The target is the plasmid stabilization system protein from Caballeronia: MNWRVQFAPEALDQLQSIEKRIANAGAPMTAERYVNSIVDFCMKLQTFPARGVARDDLLPGLRVTHFRKRTIIAYTMEKEVVSIVGIFYGGQDYEAALTLDEDQ

The starting binder is a nanobody (VHH), numbered sequentially along its chain: QLQLQESGPGLVKPSETLSLTCTVSGGYISGFVLEWSWIRQPPGKGLEWIGHISYSGSTNYNPSLKNRVTISVDTSKNQFSLKLSSVTAADTAVYYCARLFKRLRELVSRGQGTLVTVSS

Co-folded model of the target and the binder:
């Protein structure tokens, strides 16, 4: 059974920001490859999306998983759809970012 | 928030060149993970991909149109453009510019569209 994986607009913007950050550090080809690998990793959630850690304490229904050391992927699952709602790179305080939006 | 806006003549004579510009605001044309696309919808028909360009100038065109299509980018003006030569009535359509996330092969966002009519 394959879940459909989709990216929220905010997650697509975060991917573009990650690419820019790495490219600005002098590695544009590495930046593209790293962002593509994040996307490929997110797409693998189509076969076993429950692998991430439940973080209902941050947002109801939220799951979080890591991609390599530096990337946090936040997502939800509903009716065979995995929604990528946040991608956080380089030690960003993703917990604050997710709870701040909720509190506002 | 990034926005895309098409501009150009709404009426083009047969055999002439259709020329459109897409102006990007609230964001910028940069990076390798996005491609900047033209699509169209002829009256009563589905969407047809025309082609796309990366911010560095690399292009890819619909094989059925490739002999007549040129897509270009001007990053200093934050614009990209479409030229379609030797138009006929079959090229009458609503034309959209769009942002494509390359790895996903899906449109992220598109403009409102502009009707271009090919008529004498």
């Amino acid at each position: 059974m394959n879940w459909r994986v989709q990216f929220a607009p905010e997650a697509l913007d975060q991917l573009q920001s990650i690419e820019k950050r790495i490219a600005n550090a002098g590695a544009p080809m590495t930046a593209e490859r790293y962002v593509n690998s994040i996307v490929d990793f997110c797409m693998k959630l189509q076969t076993f999306p429950a692998r991430g850690v439940a973080r209902d304490d941050l947002l109801p229904g939220l799951r979080v998983t890591h991609f390599r050391k530096r990337t946090i992927i936040a997502y939800t699952m509903e009716k065979e759809v995995v929604s990528i709602v946040g991608i956080f790179y380089g030690g960003q305080d993703y917990e604050a970012a997710l709870t701040l939006d909720e509190d506002q | 928030q990034l926005q895309l806006q098409e501009s150009g003549p709404g009426l083009v004579k047969p055999s002439e060149t259709l020329s459109l510009t897409c102006t990007v605001s609230g964001g910028y044309i940069s990076g390798f993970v996005l491609e900047w696309s033209w699509i169209r919808q002829p009256p009563g028909k589905g969407l047809e991909w025309i082609g796309h360009i990366s911010y560095s100038g690399s292009t890819n065109y619909n094989p059925s149109l490739k002999n007549r299509v040129t897509i270009s980018v001007d990053t200093s003006k934050n614009q990209f453009s479409l030229k379609l030569s030797s138009v006929t009535a079959a090229d009458t359509a609503v034309y959209y510019c769009a942002r494509l996330f390359k790895r996903l092969r899906e449109l992220v966002s598109r403009g409102q569209g502009t009707l271009v009519t090919v008529s004498s």

All structures and binding changes described here are computed predictions, not laboratory observations.

## Trial 1: L104A

In the binder's CDR3 loop, L104 rests against the target's F7 and V39. Will L104A let the binder engage the target more strongly?

No, less strongly, the prediction says, and the variant has no reliable placement. Alanine is probably too short to cover this hydrophobic patch, so leucine stays.

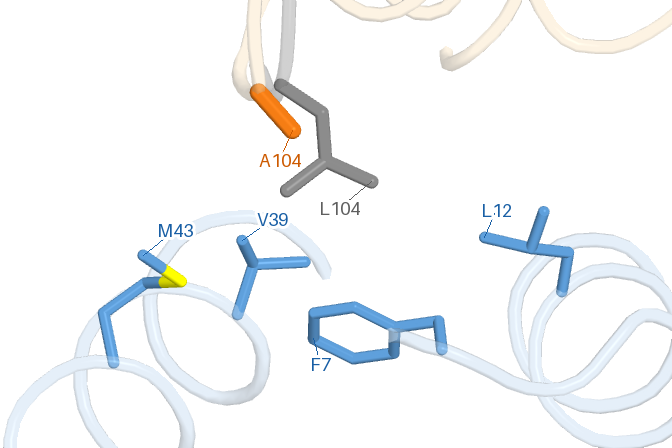
L104A overlaid on the earlier pose, with the old side chain gray, the new one orange, and target F7, L12, V39 and M43 blue. Dashes in these pictures mark polar contacts in a single prediction; a bond that most other predictions lack is treated as absent in the text.

## Trial 2: R103G

The binder's R103, also in CDR3, lies along target N36 and V39 and forms a salt bridge with D40. Does R103G hurt or help binding?

It hurts predicted binding and leaves the pose uncertain. Glycine offers neither charge nor a side chain for packing, and it may also make the loop floppier.

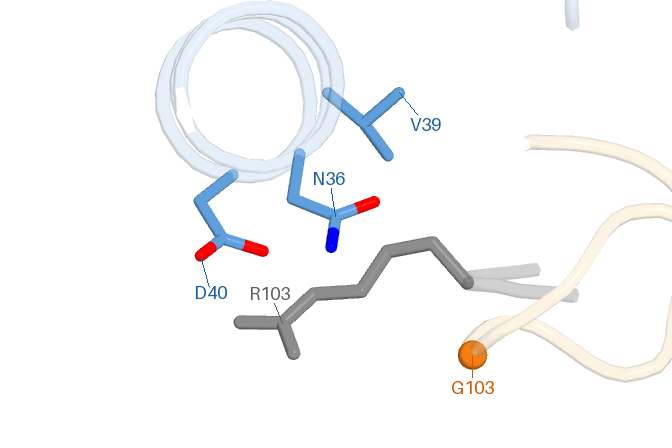
R103G overlaid on the earlier pose, beside target N36, V39 and D40.

## Trial 3: V33N

In the binder's CDR1 loop, V33 touches target E19, E32 and V35. What does V33N do to the interaction?

It loosens the modelled interaction, and no dependable arrangement emerges. Asparagine is near valine in size, but its amide may give up water here without finding hydrogen bonds in return.

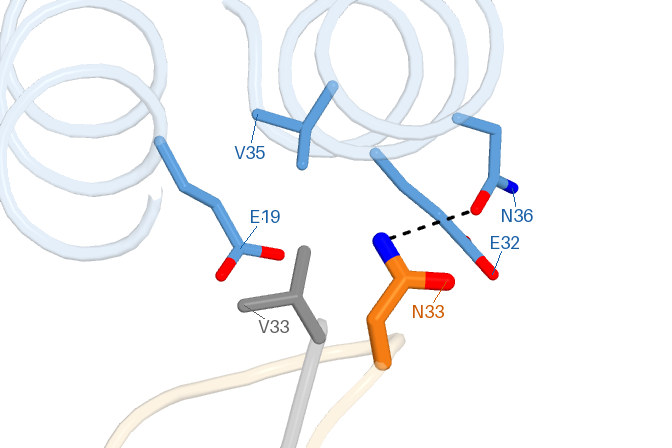
V33N with target E19, E32, V35 and N36.

## Trial 4: R103N

R103N puts a neutral amide in place of the arginine that meets target N36, V39 and D40. Will the binder engage more strongly?

No, it is expected to engage less strongly, with its position unresolved. Like glycine, asparagine lacks the reach and positive charge that seem to suit target D40.

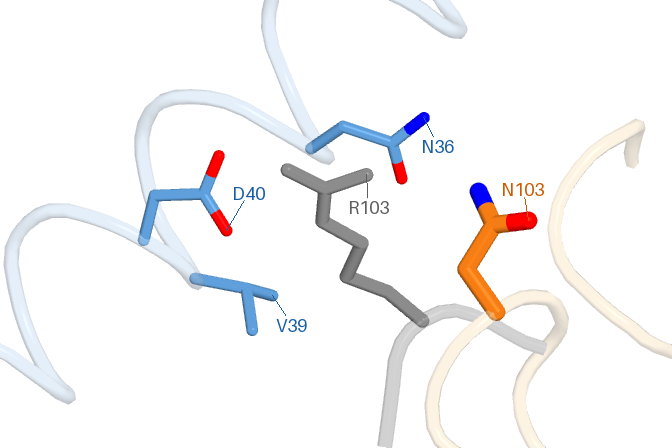
R103N superimposed on the earlier pose, near target N36, V39 and D40.

## Trial 5: G31I

The binder's G31, in CDR1, only grazes target E19. Does G31I hurt or help binding?

By prediction it hurts, and the new contacts cannot be assigned. A branched side chain may crowd the target helix or disfavor a backbone shape that glycine allows.

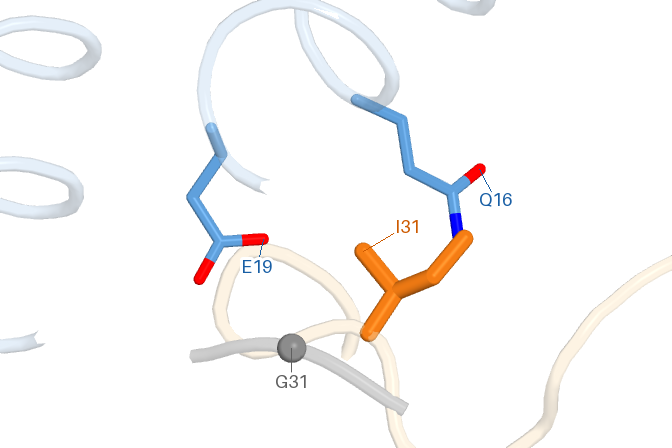
G31I overlaid on the earlier pose, beside target Q16 and E19.

## Trial 6: F101W

F101 in the binder's CDR3 nestles among target L12, L15 and V39. What does F101W do to the interaction?

The computed interaction loosens, without a trustworthy pose. Tryptophan is still aromatic, so the likely difficulty is fitting its larger ring system between these helical residues.

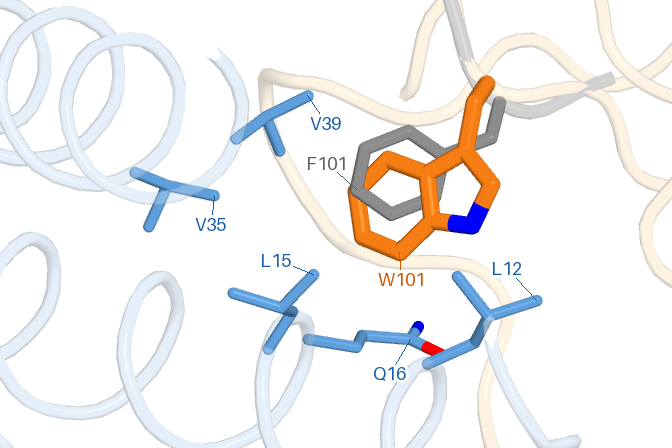
F101W with target L12, L15, Q16, V35 and V39.

## Trial 7: K102R

The binder's K102, in CDR3, makes a salt bridge with target E32. Will K102R strengthen the binder's hold?

No, the predicted hold is weaker and the binder's placement unclear. Charge is preserved, so the known contact does not explain the result.

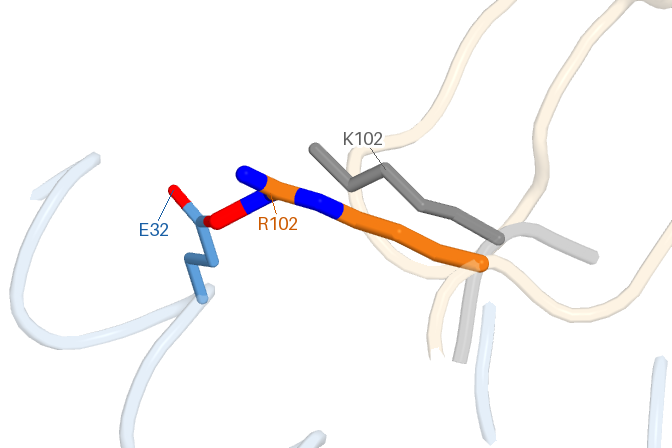
K102R with target E32.

## Trial 8: G31V

G31V adds a small branched side chain where the binder's glycine brushes target E19. Does it hurt or help?

It hurts modelled binding and yields no settled pose. Valine and isoleucine both branch next to the backbone, which this stretch of CDR1 may tolerate poorly.

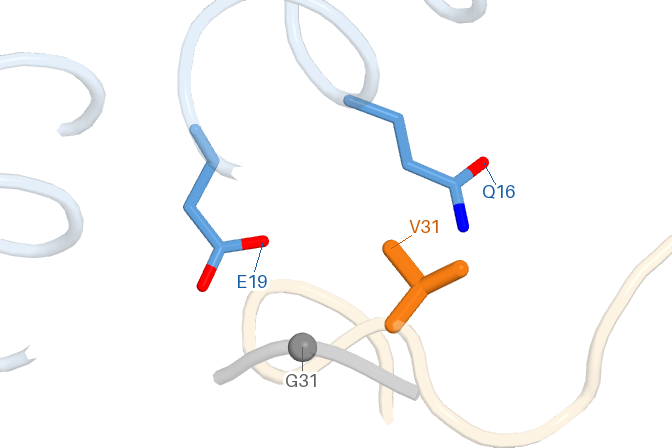
G31V superimposed on the earlier pose, near target Q16 and E19.

## Trial 9: V33R

V33R brings a positive charge to the binder position that touches target E19, E32 and V35. What happens to the interaction?

It is predicted to loosen, and the geometry is uncertain. Despite the nearby glutamates, this result and that of V33N suggest a site suited to a compact nonpolar side chain.

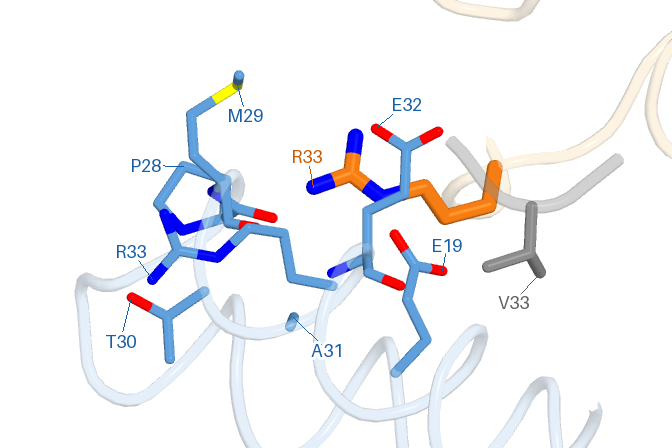
V33R overlaid on the earlier pose, with target E19 and P28 through R33.

## Trial 10: K102E

K102E reverses the charge of the binder lysine paired with target E32. Will the binder engage more strongly?

No, less strongly in the prediction, with no reliable structure to inspect. Two glutamates could repel, although arginine also fared worse, so lysine's shape may matter too. The starting sequence remains the best design so far.

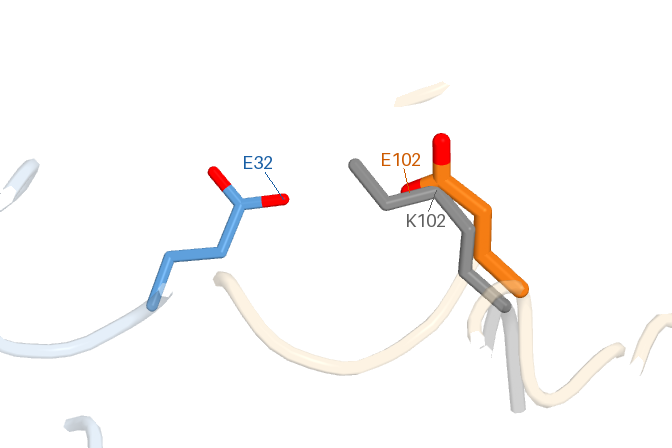
K102E superimposed on the earlier pose, beside target E32.

## Trial 11: L34Y

The binder's L34, in CDR1, leans against target Q16. Does L34Y hurt or help binding?

It helps predicted binding greatly, and this variant becomes the best design so far. Y34 contacts target L12 and Q16 and hydrogen bonds to both the side chain and backbone of D13. The gain probably comes from a ring that covers the helix while holding a hydroxyl within reach of D13.

Other contacts adjust as well. Binder V33 trades target E19 and V35 for L15 and Q16, and binder F101 picks up target F7.

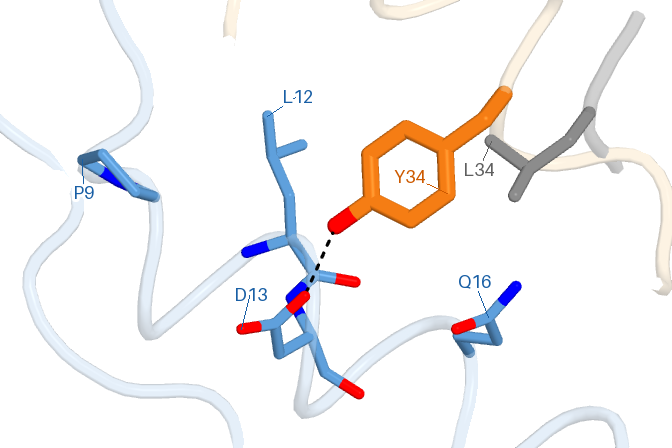
L34Y with target P9, L12, D13 and Q16.

## Trial 12: F32Q

With Y34 in place, the binder's F32 in CDR1 lies against target E19 and E32, and its backbone hydrogen bonds to E19. What does F32Q do to the interaction?

It sharply loosens the computed interaction, leaving the pose in doubt. Glutamine may sacrifice the ring's packing without placing its flexible polar end usefully.

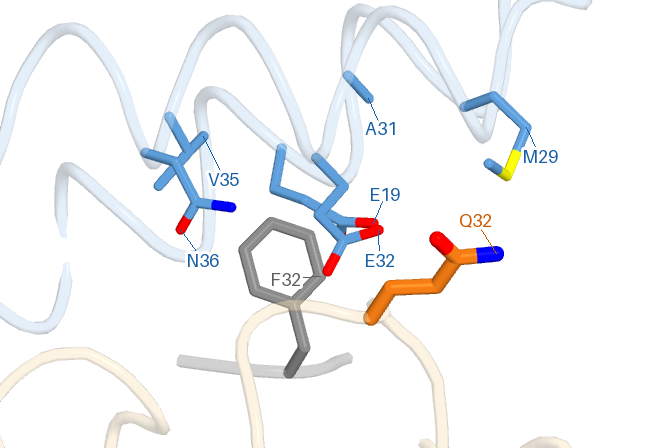
F32Q with target E19, M29, A31, E32, V35 and N36.

## Trial 13: Y28L

The binder's Y28, in CDR1, makes only glancing contact with target Q16 and K20. Will Y28L let it engage more strongly?

No, it is predicted to engage about as strongly, and tyrosine is retained. Leucine makes no consistent contact with the target, which suggests that the ring contributes little at this stage.

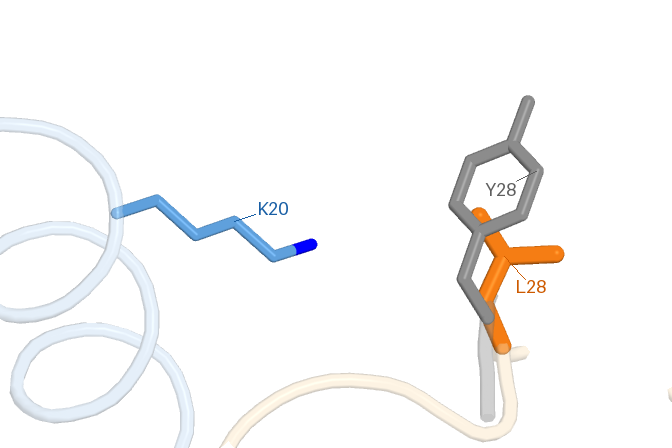
Y28L with target K20.

## Trial 14: V33K

The binder's V33 now sits against target L15 and Q16. Does V33K hurt or help binding?

It badly hurts predicted binding, and the binder cannot be placed with assurance. As with asparagine and arginine, burying a polar group where valine sits is probably costly.

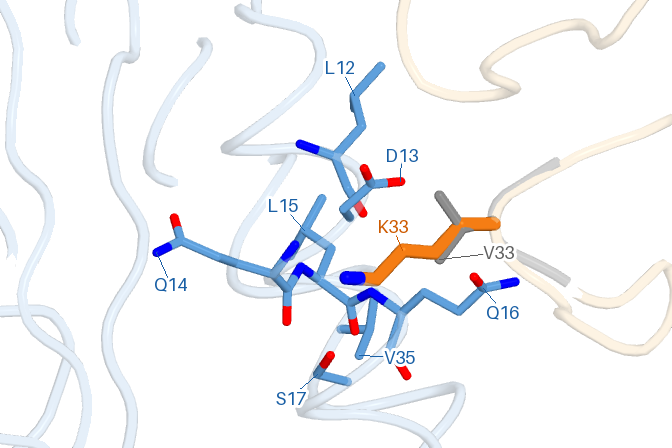
V33K overlaid on the earlier pose, with target L12 through S17 and V35.

## Trial 15: L104M

In the best design so far, binder L104 touches target F7 and M43. What does L104M do to the interaction?

Nothing notable; the modelled interaction holds, and leucine is kept. Methionine still meets target M43, though no longer F7. Taken with L104A, this suggests that hydrophobic bulk matters more here than exact shape.

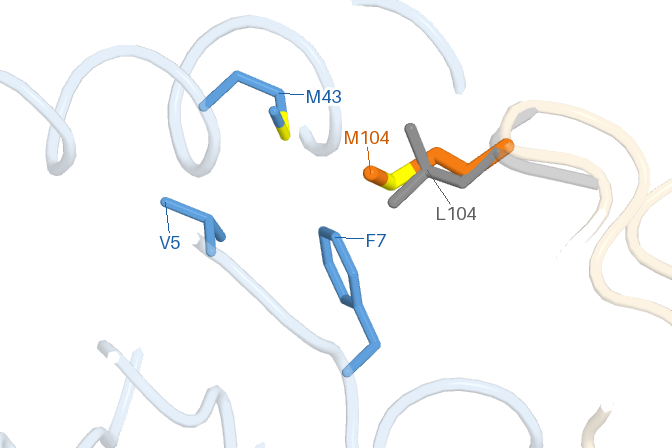
L104M with target V5, F7 and M43.

## Trial 16: R103P

The binder's R103 still contacts target V39 and pairs with D40. Will R103P strengthen engagement?

No, predicted engagement is far weaker, with no clear pose. Every replacement tried here removes the salt bridge, a plausible shared cause, and proline may distort CDR3 as well.

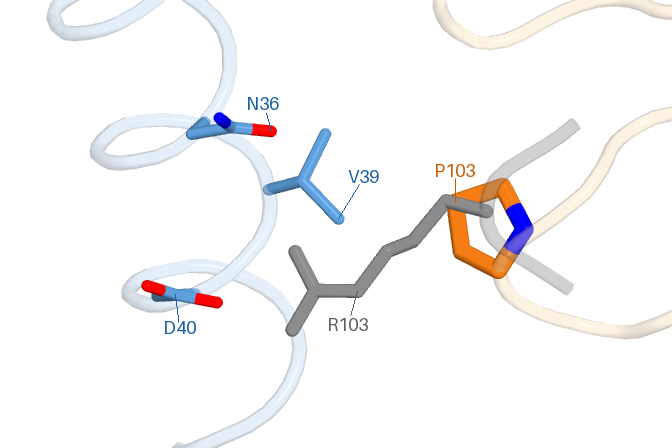
R103P with target N36, V39 and D40.

## Trial 17: F32S

F32S removes the binder ring that lies against target E19 and E32, at a position whose backbone bonds to E19. Does it hurt or help?

It helps by a large predicted margin, and S32 joins Y34 in the best design so far. Serine keeps the backbone bond and the contact with target E32 while adding a side-chain hydrogen bond to E19. Binder Y28 also gains a backbone hydrogen bond to target Q16.

Polarity alone cannot be the reason, given F32Q. Serine's short side chain probably holds its hydroxyl at a suitable distance from target E19.

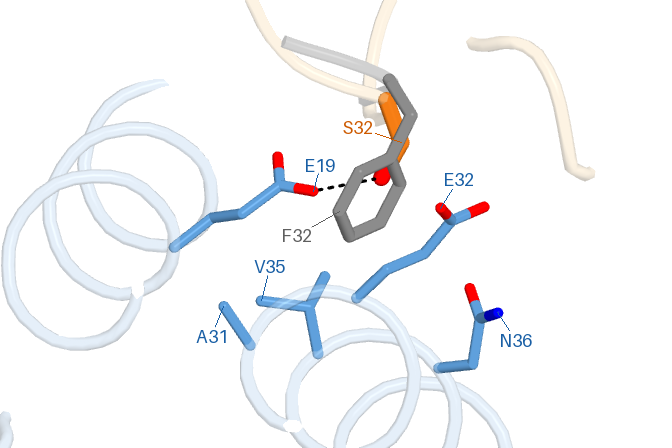
F32S with target E19, A31, E32, V35 and N36.

## Trial 18: Y34S

The binder's Y34 covers target L12 and Q16 and hydrogen bonds to D13. What does Y34S do to the interaction?

It greatly loosens the predicted interaction, so tyrosine stays. Serine only skims target L12, and binder V33 loses its contact with that residue. New contacts from binder R99 to target L12 and Q16, and from binder F101 to target L15, do not make up the difference. The hydroxyl apparently needs tyrosine's ring to carry it to D13.

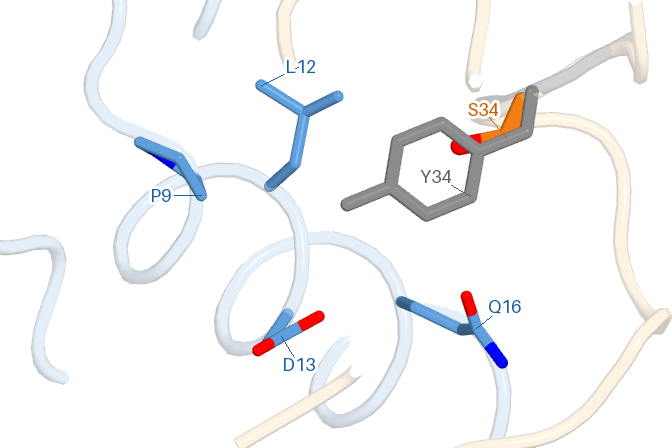
Y34S with target P9, L12, D13 and Q16.

## Trial 19: S32R

The binder's S32 bonds to target E19 through both backbone and side chain, and touches target E32. Will S32R let the binder engage more strongly?

No, far less strongly according to the prediction, and serine is kept. The pose shifts, with arginine lying against target P28, M29 and E32 and forming a salt bridge to E32. The hydrogen bonds to target E19 vanish, as do the backbone bonds from binder Y28 and S30 to target Q16. Binder V33 leaves target L12 and picks up E19, E32 and V35. The new salt bridge probably cannot repay the loss of this CDR1 network.

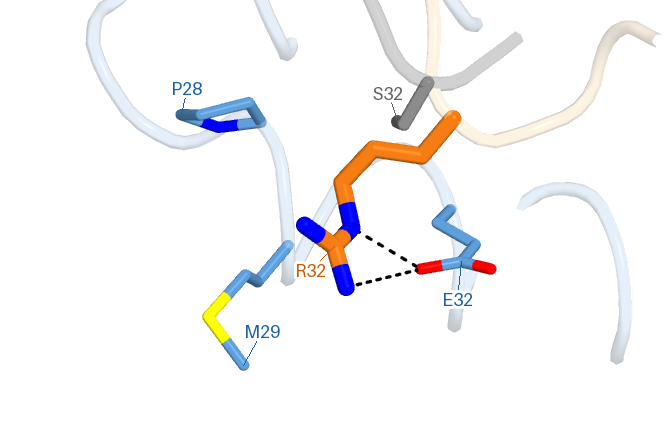
S32R with target P28, M29 and E32, the previous binder overlaid on the new pose.

## What the predictions favor

The best design overall carries L34Y and F32S and ranks far above the start in predicted binding, with a confidently modelled interface: QLQLQESGPGLVKPSETLSLTCTVSGGYISGSVYEWSWIRQPPGKGLEWIGHISYSGSTNYNPSLKNRVTISVDTSKNQFSLKLSSVTAADTAVYYCARLFKRLRELVSRGQGTLVTVSS

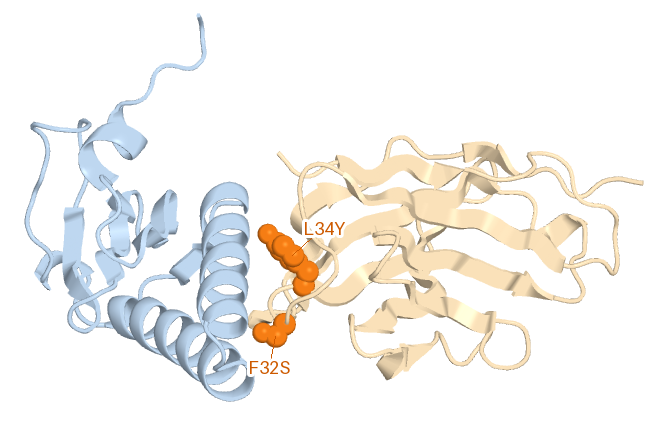
The final complex, with the target pale blue, the binder pale orange, and the side chains changed by L34Y and F32S as orange spheres.

In CDR1, the predictions favor a close fit to the target helix bearing L12, D13, Q16 and E19. That means a small hydrogen-bonding serine at binder position 32, a compact nonpolar valine at 33, and a tyrosine at 34 that both packs and reaches target D13. Binder Y28 and S30 add backbone bonds to target Q16.

In CDR3, they favor phenylalanine at 101 and leucine or methionine at 104 over the hydrophobic surface of target F7, L12, V39 and M43, with arginine at 103 for target D40. Binder R99 pairs with target D13 and binder V108 touches target P9 and L12, though neither is varied. Lysine is preferred at 102 in the starting design, but its salt bridge is not among the final contacts.

The predictions disfavor branched residues at binder position 31, long polar ones at 32, polar or charged ones at 33, and a larger ring at 101. They also argue against shrinking 34 or 104, or giving up the arginine at 103.